# Antibody recognition of a Streptomyces phosphopantetheine-binding protein

Target, a phosphopantetheine-binding protein from Streptomyces: MKPAEIAALMAEVLQVNEFTEHDNFFELGGSSLLAVALVSKINEKSSAEVSLIDLIYAPTAAGITERLARGGAR

Starting antibody Fv, numbered sequentially along its heavy (H:) and light (L:) chains: VH: EVQLLQSGAELVRPGALVKLSCKASGFNVQRLLTHWVKQRPEQGLEWFGWIFAQVGFVIYDPKFQGKASITADTSSNTAYLQLSSLTSEDTAVYYCAGRGISNRKNIYWGQGTSVTVSS VL: DVLMTQTPLSLPVSLGDQASISCRSSQSVDFGEYGNELEWYLQKPGQSPKLLIYKASNRASGVPDRFSGSGSGTDFTLKISRVEAEDLGVYYCFQEDEDNLTFGGGTKLEIK

Predicted starting complex, target first:
Amino acid sequence: MKPAEIAALMAEVLQVNEFTEHDNFFELGGSSLLAVALVSKINEKSSAEVSLIDLIYAPTAAGITERLARGGAR
Amino acid sequence: EVQLLQSGAELVRPGALVKLSCKASGFNVQRLLTHWVKQRPEQGLEWFGWIFAQVGFVIYDPKFQGKASITADTSSNTAYLQLSSLTSEDTAVYYCAGRGISNRKNIYWGQGTSVTVSS
Amino acid sequence: DVLMTQTPLSLPVSLGDQASISCRSSQSVDFGEYGNELEWYLQKPGQSPKLLIYKASNRASGVPDRFSGSGSGTDFTLKISRVEAEDLGVYYCFQEDEDNLTFGGGTKLEIK
């Protein structure tokens, strides 16, 4: 997935109009429920998987893209 | 300025339970990744878990699962470590260490809490 | 599952010497903005650990430039260009990989 696609999912989950590739999901209101929803949506669209732990360590669309490129969930 | 202030020394008997505290000031505990680290007398550092209170997520090293319970109370700005079924092997200094999830340059360590399990 | 092996266990030096401490991980460490972490800590007697190096090579806030970190993959090195008395203590490498966070066994830097 491209960073812009992940940023769009983050915006959708957070119900905000815009979310840049460098915005922090948790600083903009990511809760446990929203974080689980986001991870599920990413994993539906990606061949590699990410975990909630990945999102905590890499809470931006750019960061999740980097983790997906390195093989996803650990 | 971020500070982590840990609770005072504990002297406890085998089989007891102890709850250690790590109070944050200068930063919200819910925005910290709070680690717990054990150091037995004259031994090395041993990581055994962290909590991210904003989502209520906790990770344990498998060796400490069942021994340790890590929680946080955002209203008191405090992380907690509960140790159960204490043995002499639990005699150690326990540190908390907090880091903002995007802050790699800094990590803030508590002063440590000494736990002595004596028979 | 990552094991961190430090060598040597004890490193006797004279003040002013260069010191070199090795850390080897059982799995490759992958760097990037959001990649895995390889860190170096110093613990002086009776004190909490202090972060020296993050992401293998970046000095933490307030750390003197005589400390340098290097390495990639599985092999990492901490160098101290001119050892001072305040540098004595136990050095730990630390890997942070999501659900597997591990300290090395430590290297005691001490006077000959």
């Amino acid at each position: 997935m491209k960073p812009a696609e992940i940023a769009a999912l983050m915006a959708e989950v957070l119900q905000v109009n815009e979310f840049t590739e460098h915005d922090n999901f948790f600083e903009l209101g990511g809760s446990s429920l929203l974080a689980v929803a986001l991870v599920s949506k990413i994993n539906e669209k990606s061949s590699a998987e990410v975990s909630l732990i990945d999102l905590i360590y890499a809470p931006t669309a750019a960061g999740i893209t980097e983790r997906l490129a390195r093989g996803g969930a650990r | 300025e971020v500070q982590l202030l840990q609770s005072g020394a504990e002297l406890v008997r085998p089989g007891a339970l102890v709850k250690l505290s790590c109070k944050a000031s200068g930063f919200n505990v819910q925005r910290l990744l709070t680690h717990w680290v054990k150091q037995r007398p004259e031994q090395g550092l041993e990581w055994f878990g962290w909590i991210f209170a904003q989502v209520g997520f906790v990770i344990y090293d498998p060796k400490f699962q069942g021994k340790a319970s890590i929680t946080a109370d955002t209203s008191s700005n405090t992380a907690y470590l509960q140790l159960s079924s204490l043995t002499s092997e639990d005699t150690a200094v326990y540190y908390c260490a907090g880091r903002g999830i995007s802050n790699r340059k800094n990590i803030y360590w508590g002063q440590g809490t000494s736990v002595t399990v004596s028979s | 599952d990552v094991l961190m092996t430090q060598t040597p266990l004890s490193l006797p030096v004279s003040l002013g010497d260069q010191a070199s401490i090795s850390c080897r991980s059982s799995q490759s460490v992958d760097f990037g903005e959001y990649g895995n972490e390889l860190e170096w800590y110093l613990q002086k007697p009776g004190q909490s650990p202090k972060l020296l190096i993050y992401k293998a090579s970046n000095r933490a806030s307030g750390v003197p430039d005589r400390f340098s970190g290097s390495g990639s993959g599985t092999d990492f090195t901490l160098k101290i260009s001119r050892v001072e008395a305040e540098d004595l203590g136990v050095y730990y490498c630390f890997q942070e990989d999501e659900d597997n966070l591990t300290f090395g066994g430590g290297t005691k830097l001490e006077i000959k």

All structures and outcomes here are computed predictions, without experimental confirmation.

## 1. L:Asn36→Lys

For L:Asn36→Lys, the prediction is essentially unchanged binding, so the starting design remains the baseline. This CDR-L1 asparagine only grazes the target's Arg74, and lysine finds no lasting partner. Nearby, L:Phe31 gains packing against target Arg70 and Arg74 while L:Asp30 loses its salt bridge to Arg70, shifts that may offset each other.

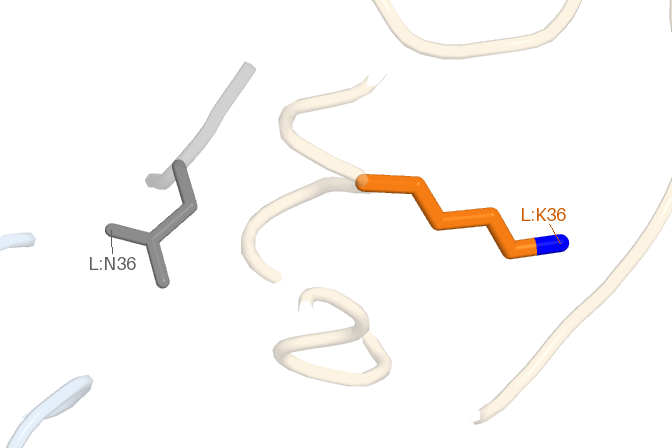
L:Asn36→Lys, with the old binder overlaid on the new pose, the old side chain gray and the new orange; target residues, blue elsewhere, are too distant to appear. The close-ups each come from a single predicted structure, whose polar contacts are dashed; the text goes by what most predictions agree on, which may be fewer bonds.

## 2. H:Phe57→Arg

With H:Phe57→Arg, predicted affinity holds, and the baseline stays. In CDR-H2, phenylalanine covers the target's Leu52, Ile53 and Ile56. Arginine keeps both isoleucines, and H:Val55 now also reaches Ile56. Arginine's long aliphatic stem probably replaces much of the ring's nonpolar surface.

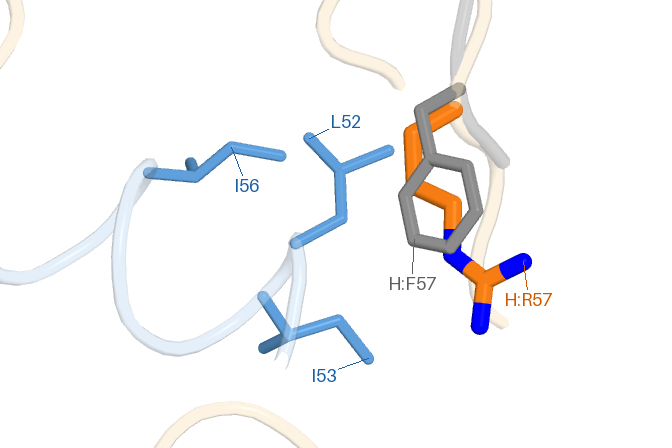
H:Phe57→Arg beside target Leu52, Ile53 and Ile56.

## 3. H:Val55→His/H:Ile59→Trp/H:Ser102→Ile/L:Glu98→Met

Carrying H:Val55→His/H:Ile59→Trp/H:Ser102→Ile/L:Glu98→Met, the antibody is predicted to bind far more weakly than the baseline, and the set is dropped. In the baseline, H:Val55 rests on target Phe26 and Ser32, H:Ile59 on Ile53, H:Ser102 hydrogen-bonds to Asn24, and L:Glu98 pairs with Arg67. The variant cannot be placed reliably on the target. Added bulk and lost polar partners are both plausible causes, but no substitution can be singled out.

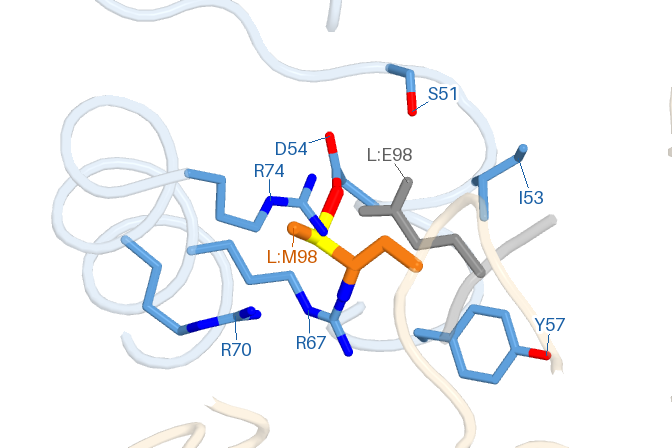
L:Glu98→Met among target residues including Ile53, Asp54, Tyr57 and Arg67.

## 4. H:Ile59→Thr

The H:Ile59→Thr variant is expected to bind about as well as the baseline, which is retained. This CDR-H2 isoleucine lies against the target's Ile53, whereas the smaller, more polar threonine makes no persistent contact. In this background, losing that packing seems to cost little.

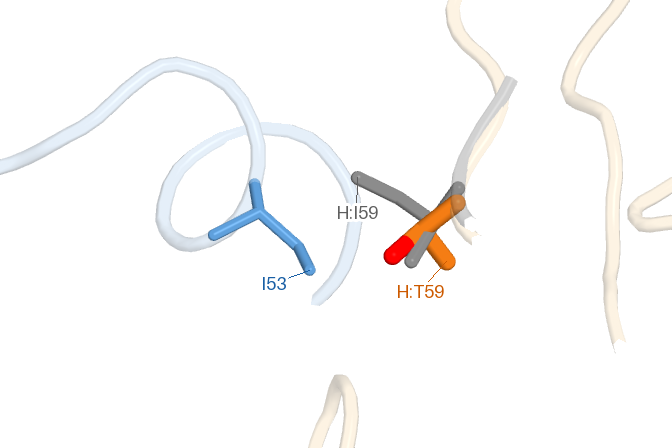
H:Ile59→Thr near target Ile53.

## 5. L:Leu101→Arg

For L:Leu101→Arg, the prediction is better binding, and the variant becomes the baseline. In CDR-L3, leucine scarcely reaches the target's Tyr57, but the longer arginine hydrogen-bonds to it. L:Gly35 also gains a backbone-to-backbone hydrogen bond with Tyr57. These polar links appear to outweigh the loss of H:Leu33 packing on Tyr57 and of L:Tyr34 contacts with Gly63 and Glu66.

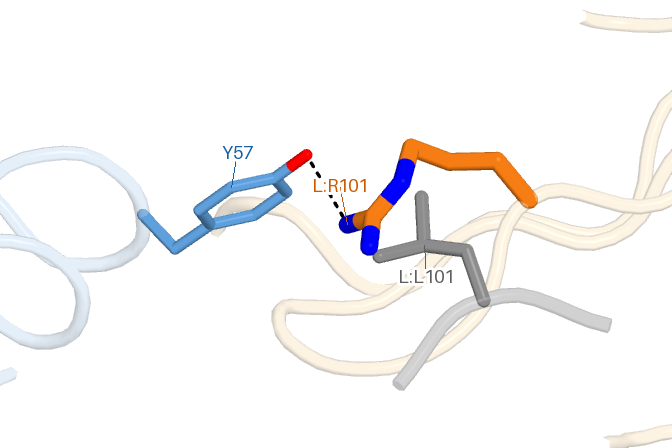
L:Leu101→Arg beside target Tyr57.

## 6. H:Gln54→Asp

With H:Gln54→Asp, predicted affinity decreases, and glutamine stays. From CDR-H2, it packs against target Phe26 and hydrogen-bonds to the backbone of Phe26 and Gly30. Aspartate bonds to Ser32 instead. H:Arg31 picks up the Gly30 backbone, but H:Val55 leaves Phe26. Being shorter and lacking a side-chain hydrogen-bond donor, aspartate probably cannot reproduce the amide's fit.

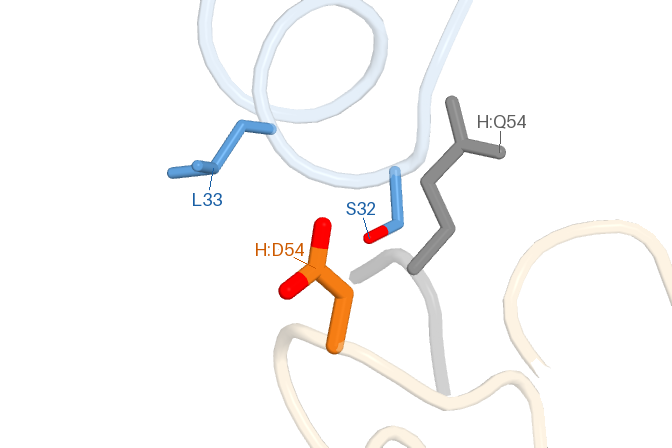
H:Gln54→Asp near target Ser32 and Leu33, with the old binder overlaid on the new pose.

## 7. L:Glu98→Tyr

Carrying L:Glu98→Tyr, the antibody is predicted to bind more strongly, and it becomes the baseline. This CDR-L3 glutamate forms a salt bridge with target Arg67 but also sits near the negative Asp54. Tyrosine gives up the bridge and packs against Asp54, Tyr57 and Arg67. H:Arg104 also settles against Tyr57, although the L:Gly35 hydrogen bond disappears. A neutral ring may suit this patch of mixed charge by supplying surface without repulsion.

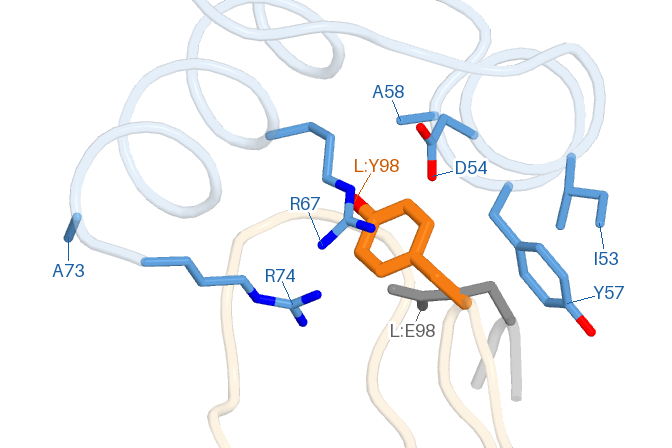
L:Glu98→Tyr among target residues including Asp54, Tyr57 and Arg67.

## 8. L:Tyr34→Asp

The L:Tyr34→Asp variant is predicted to bind less tightly than the baseline and is set aside. The CDR-L1 tyrosine lies over target Ala58 and Gly63, hydrogen-bonds to Thr60, and makes a backbone hydrogen bond with Glu66. Aspartate keeps Ala58 and Thr60 and adds Pro59, but loses Gly63 and Glu66. With the rest of the loop unchanged, the smaller side chain apparently covers this surface less well.

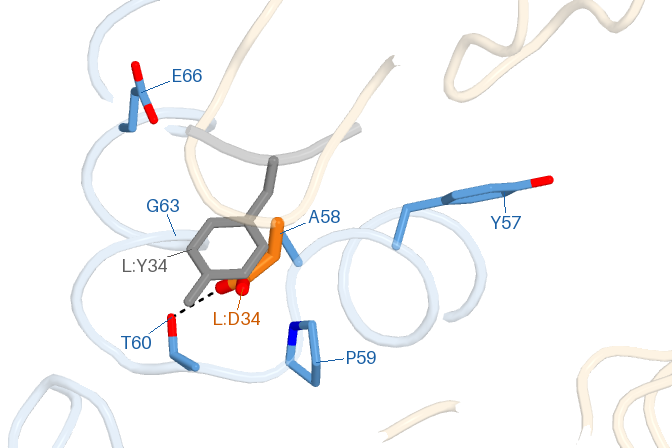
L:Tyr34→Asp near target Ala58, Pro59, Thr60, Gly63 and Glu66.

## 9. H:Gln54→Arg

For H:Gln54→Arg, the prediction is much worse binding, so glutamine stays. Arginine still packs against target Phe26 and bonds to the Gly30 backbone, but loses the Phe26 backbone hydrogen bond. In CDR-H3, H:Ser102 parts from Glu27 and H:Arg104 from Tyr57. Since both charged replacements lose the Phe26 bond, the site seems to prefer a neutral amide of glutamine's length.

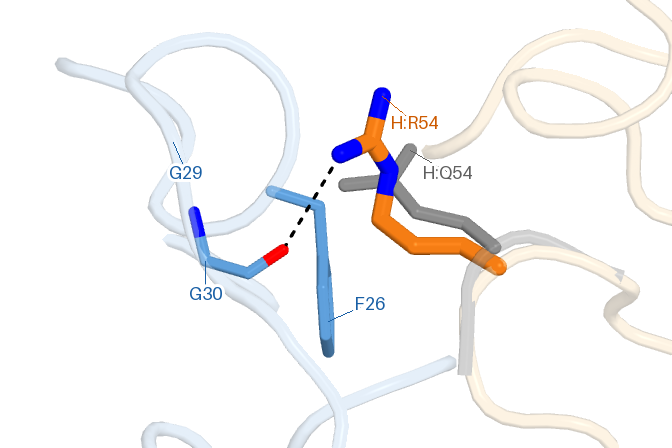
H:Gln54→Arg beside target Phe26, Gly29 and Gly30.

## 10. H:Ile101→Leu

With H:Ile101→Leu, predicted affinity falls, and the baseline stands. This CDR-H3 isoleucine packs against target Ile56, whereas leucine meets Phe26. The H:Ser102 bond to Glu27 and H:Arg104 packing on Tyr57 are also lost. The two side chains are isomers, so the position of the branch probably matters for seating the loop.

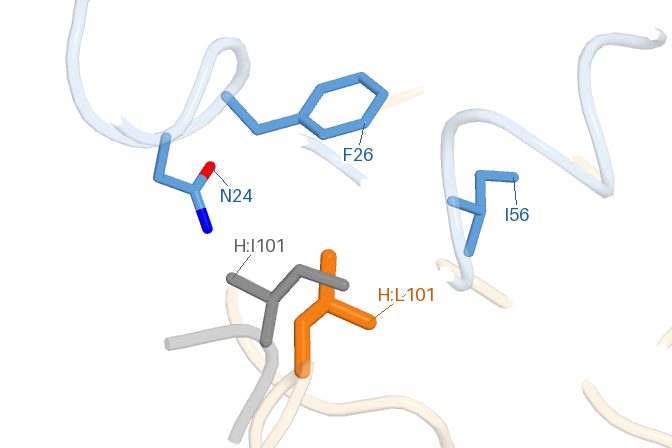
H:Ile101→Leu near target Asn24, Phe26 and Ile56.

## 11. L:Asp30→Glu/L:Tyr34→Asp/L:Tyr98→Glu/L:Arg101→Leu

Carrying L:Asp30→Glu/L:Tyr34→Asp/L:Tyr98→Glu/L:Arg101→Leu, the antibody is predicted to bind far more weakly than the baseline, and the set is discarded. L:Glu30 only brushes target Arg70, where aspartate formed a salt bridge, and L:Leu101 forfeits the hydrogen bond to Tyr57. L:Asp34 and L:Glu98 both pair with Arg67, but the latter again lies near Asp54. The set reverses both earlier gains, which may explain much of the decline, though individual shares cannot be separated.

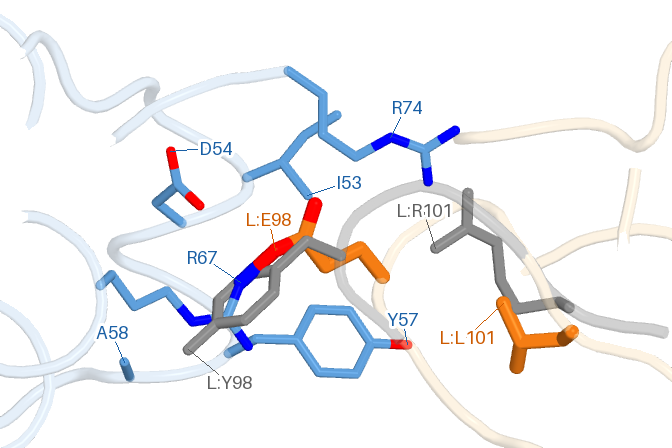
L:Tyr98→Glu/L:Arg101→Leu among target residues including Asp54, Tyr57 and Arg67.

## 12. L:Asp99→Ser

The L:Asp99→Ser variant is expected to bind far less tightly than the baseline, so aspartate stays. This CDR-L3 residue makes only marginal contact with target Arg67, yet with serine the complex has no dependable modelled arrangement. The contacts do not explain so large an effect. The carboxylate may support the loop's shape or attract the target's arginines from a distance.

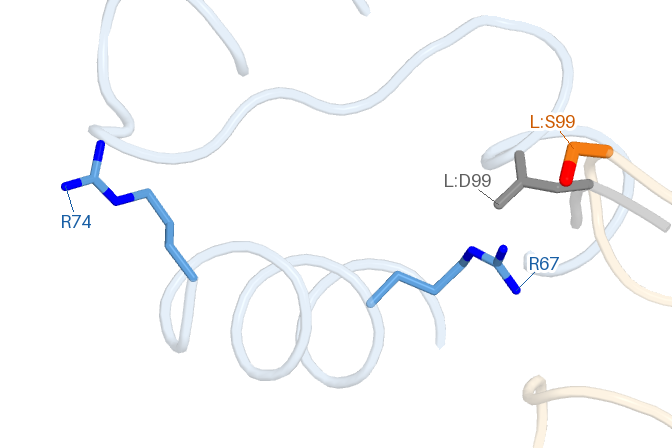
L:Asp99→Ser near target Arg67 and Arg74.

## 13. H:Ile59→Val

For H:Ile59→Val, the prediction is worse binding, and isoleucine stays. Both residues pack against target Ile53, so the contacts offer no explanation. Size alone is also unconvincing, because the similarly small threonine was tolerated, albeit on an earlier baseline.

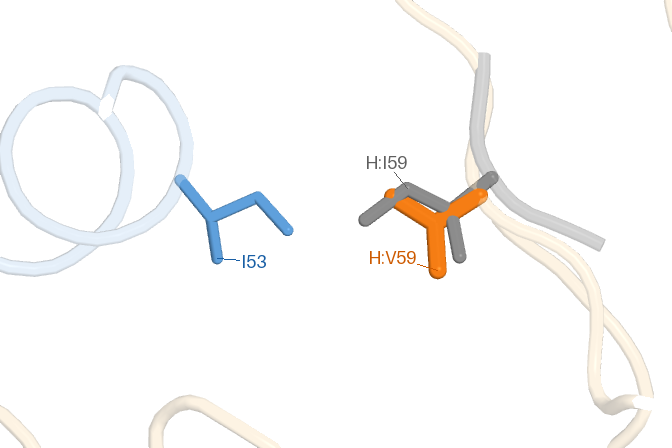
H:Ile59→Val beside target Ile53.

## 14. L:Gly32→Glu/L:Glu33→Leu/L:Tyr34→Asp/L:Tyr98→Glu

With L:Gly32→Glu/L:Glu33→Leu/L:Tyr34→Asp/L:Tyr98→Glu, predicted affinity increases, and the variant becomes the baseline. L:Glu32, like the glycine before it, stays at the fringe. L:Leu33 replaces a backbone hydrogen bond to target Glu66 with packing along Glu66, Arg67 and Arg70, whose side chains have nonpolar stems. Arg67 gains a backbone hydrogen bond with L:Asp34, a hydrogen bond with L:Asn36 and a salt bridge with L:Glu98.

These contacts seem to outweigh the like charges of L:Asp34 near Glu66 and L:Glu98 near Asp54. Aspartate at L:34 and glutamate at L:98 each fared worse than tyrosine in single comparisons, so context evidently matters. L:Leu33 is a plausible contributor, but no variant isolates it.

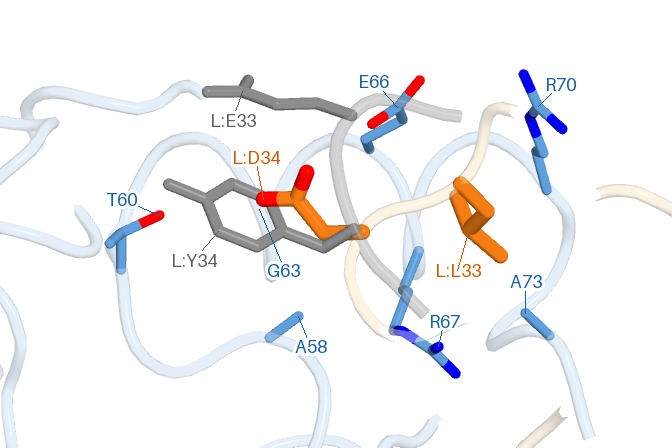
L:Glu33→Leu/L:Tyr34→Asp among target residues including Ala58, Glu66, Arg67 and Arg70.

## 15. H:Phe52→Leu

Carrying H:Phe52→Leu, the antibody is predicted to bind far more weakly than the baseline, and phenylalanine stays. Its CDR-H2 ring spans the target's Phe26 and Ile56, while the leucine variant yields no trustworthy placement. A broad aromatic face is probably needed to fill this space.

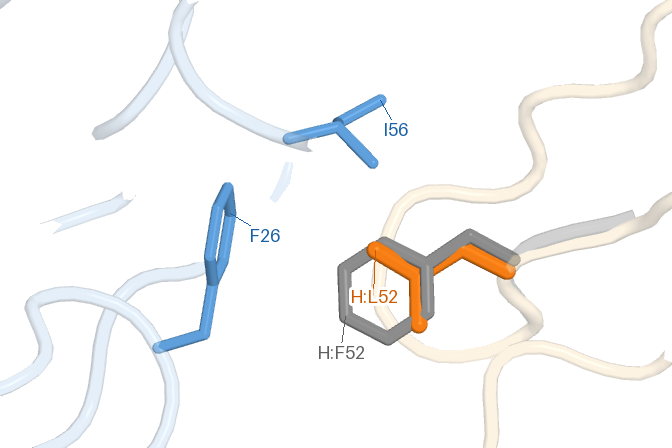
H:Phe52→Leu beside target Phe26 and Ile56.

## What the predictions favor

The best design is that of trial 14: VH: EVQLLQSGAELVRPGALVKLSCKASGFNVQRLLTHWVKQRPEQGLEWFGWIFAQVGFVIYDPKFQGKASITADTSSNTAYLQLSSLTSEDTAVYYCAGRGISNRKNIYWGQGTSVTVSS VL: DVLMTQTPLSLPVSLGDQASISCRSSQSVDFELDGNELEWYLQKPGQSPKLLIYKASNRASGVPDRFSGSGSGTDFTLKISRVEAEDLGVYYCFQEDEDNRTFGGGTKLEIK

It differs from the start by L:Gly32→Glu/L:Glu33→Leu/L:Tyr34→Asp/L:Leu101→Arg, with L:98 back at its original glutamate. It is predicted to bind far better than the start, with moderate confidence in the modelled interface.

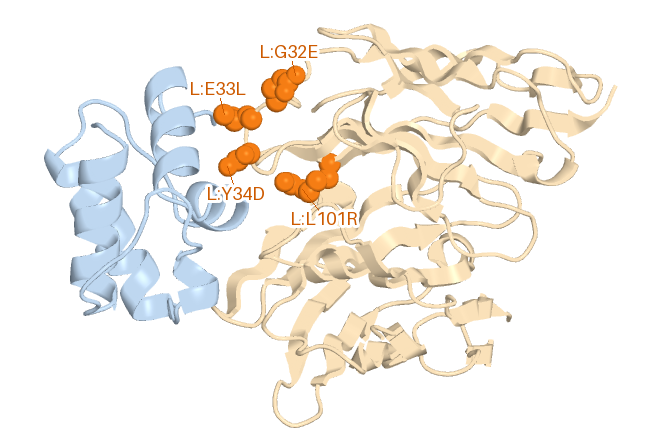
The final complex, with the target pale blue, the binder pale orange and side chains that differ from the start as orange spheres.

Over the target's nonpolar face of Phe26, Ile53 and Ile56, the predictions favor an aromatic ring at H:52, isoleucine at H:101, and glutamine at H:54 to engage the Phe26 and Gly30 backbone. H:57 accepts phenylalanine or arginine, while isoleucine is the cautious choice at H:59.

For target Tyr57, they favor hydrogen-bonding partners: L:Arg101 joins H:Trp50 and L:Glu96, neither of which was varied. Around Glu66, Arg67 and Arg70, they favor a mixed surface, with L:Leu33 packing, L:Asp34 and L:Asn36 making hydrogen bonds, and L:Asp30 and L:Glu98 forming salt bridges. The choice between tyrosine and an acid at L:34 and L:98 appears to depend on the surrounding residues.

The substitutions to avoid are aspartate or arginine at H:54, leucine at H:52 or H:101, valine at H:59, and serine at L:99, where aspartate is favored despite scarcely meeting the target.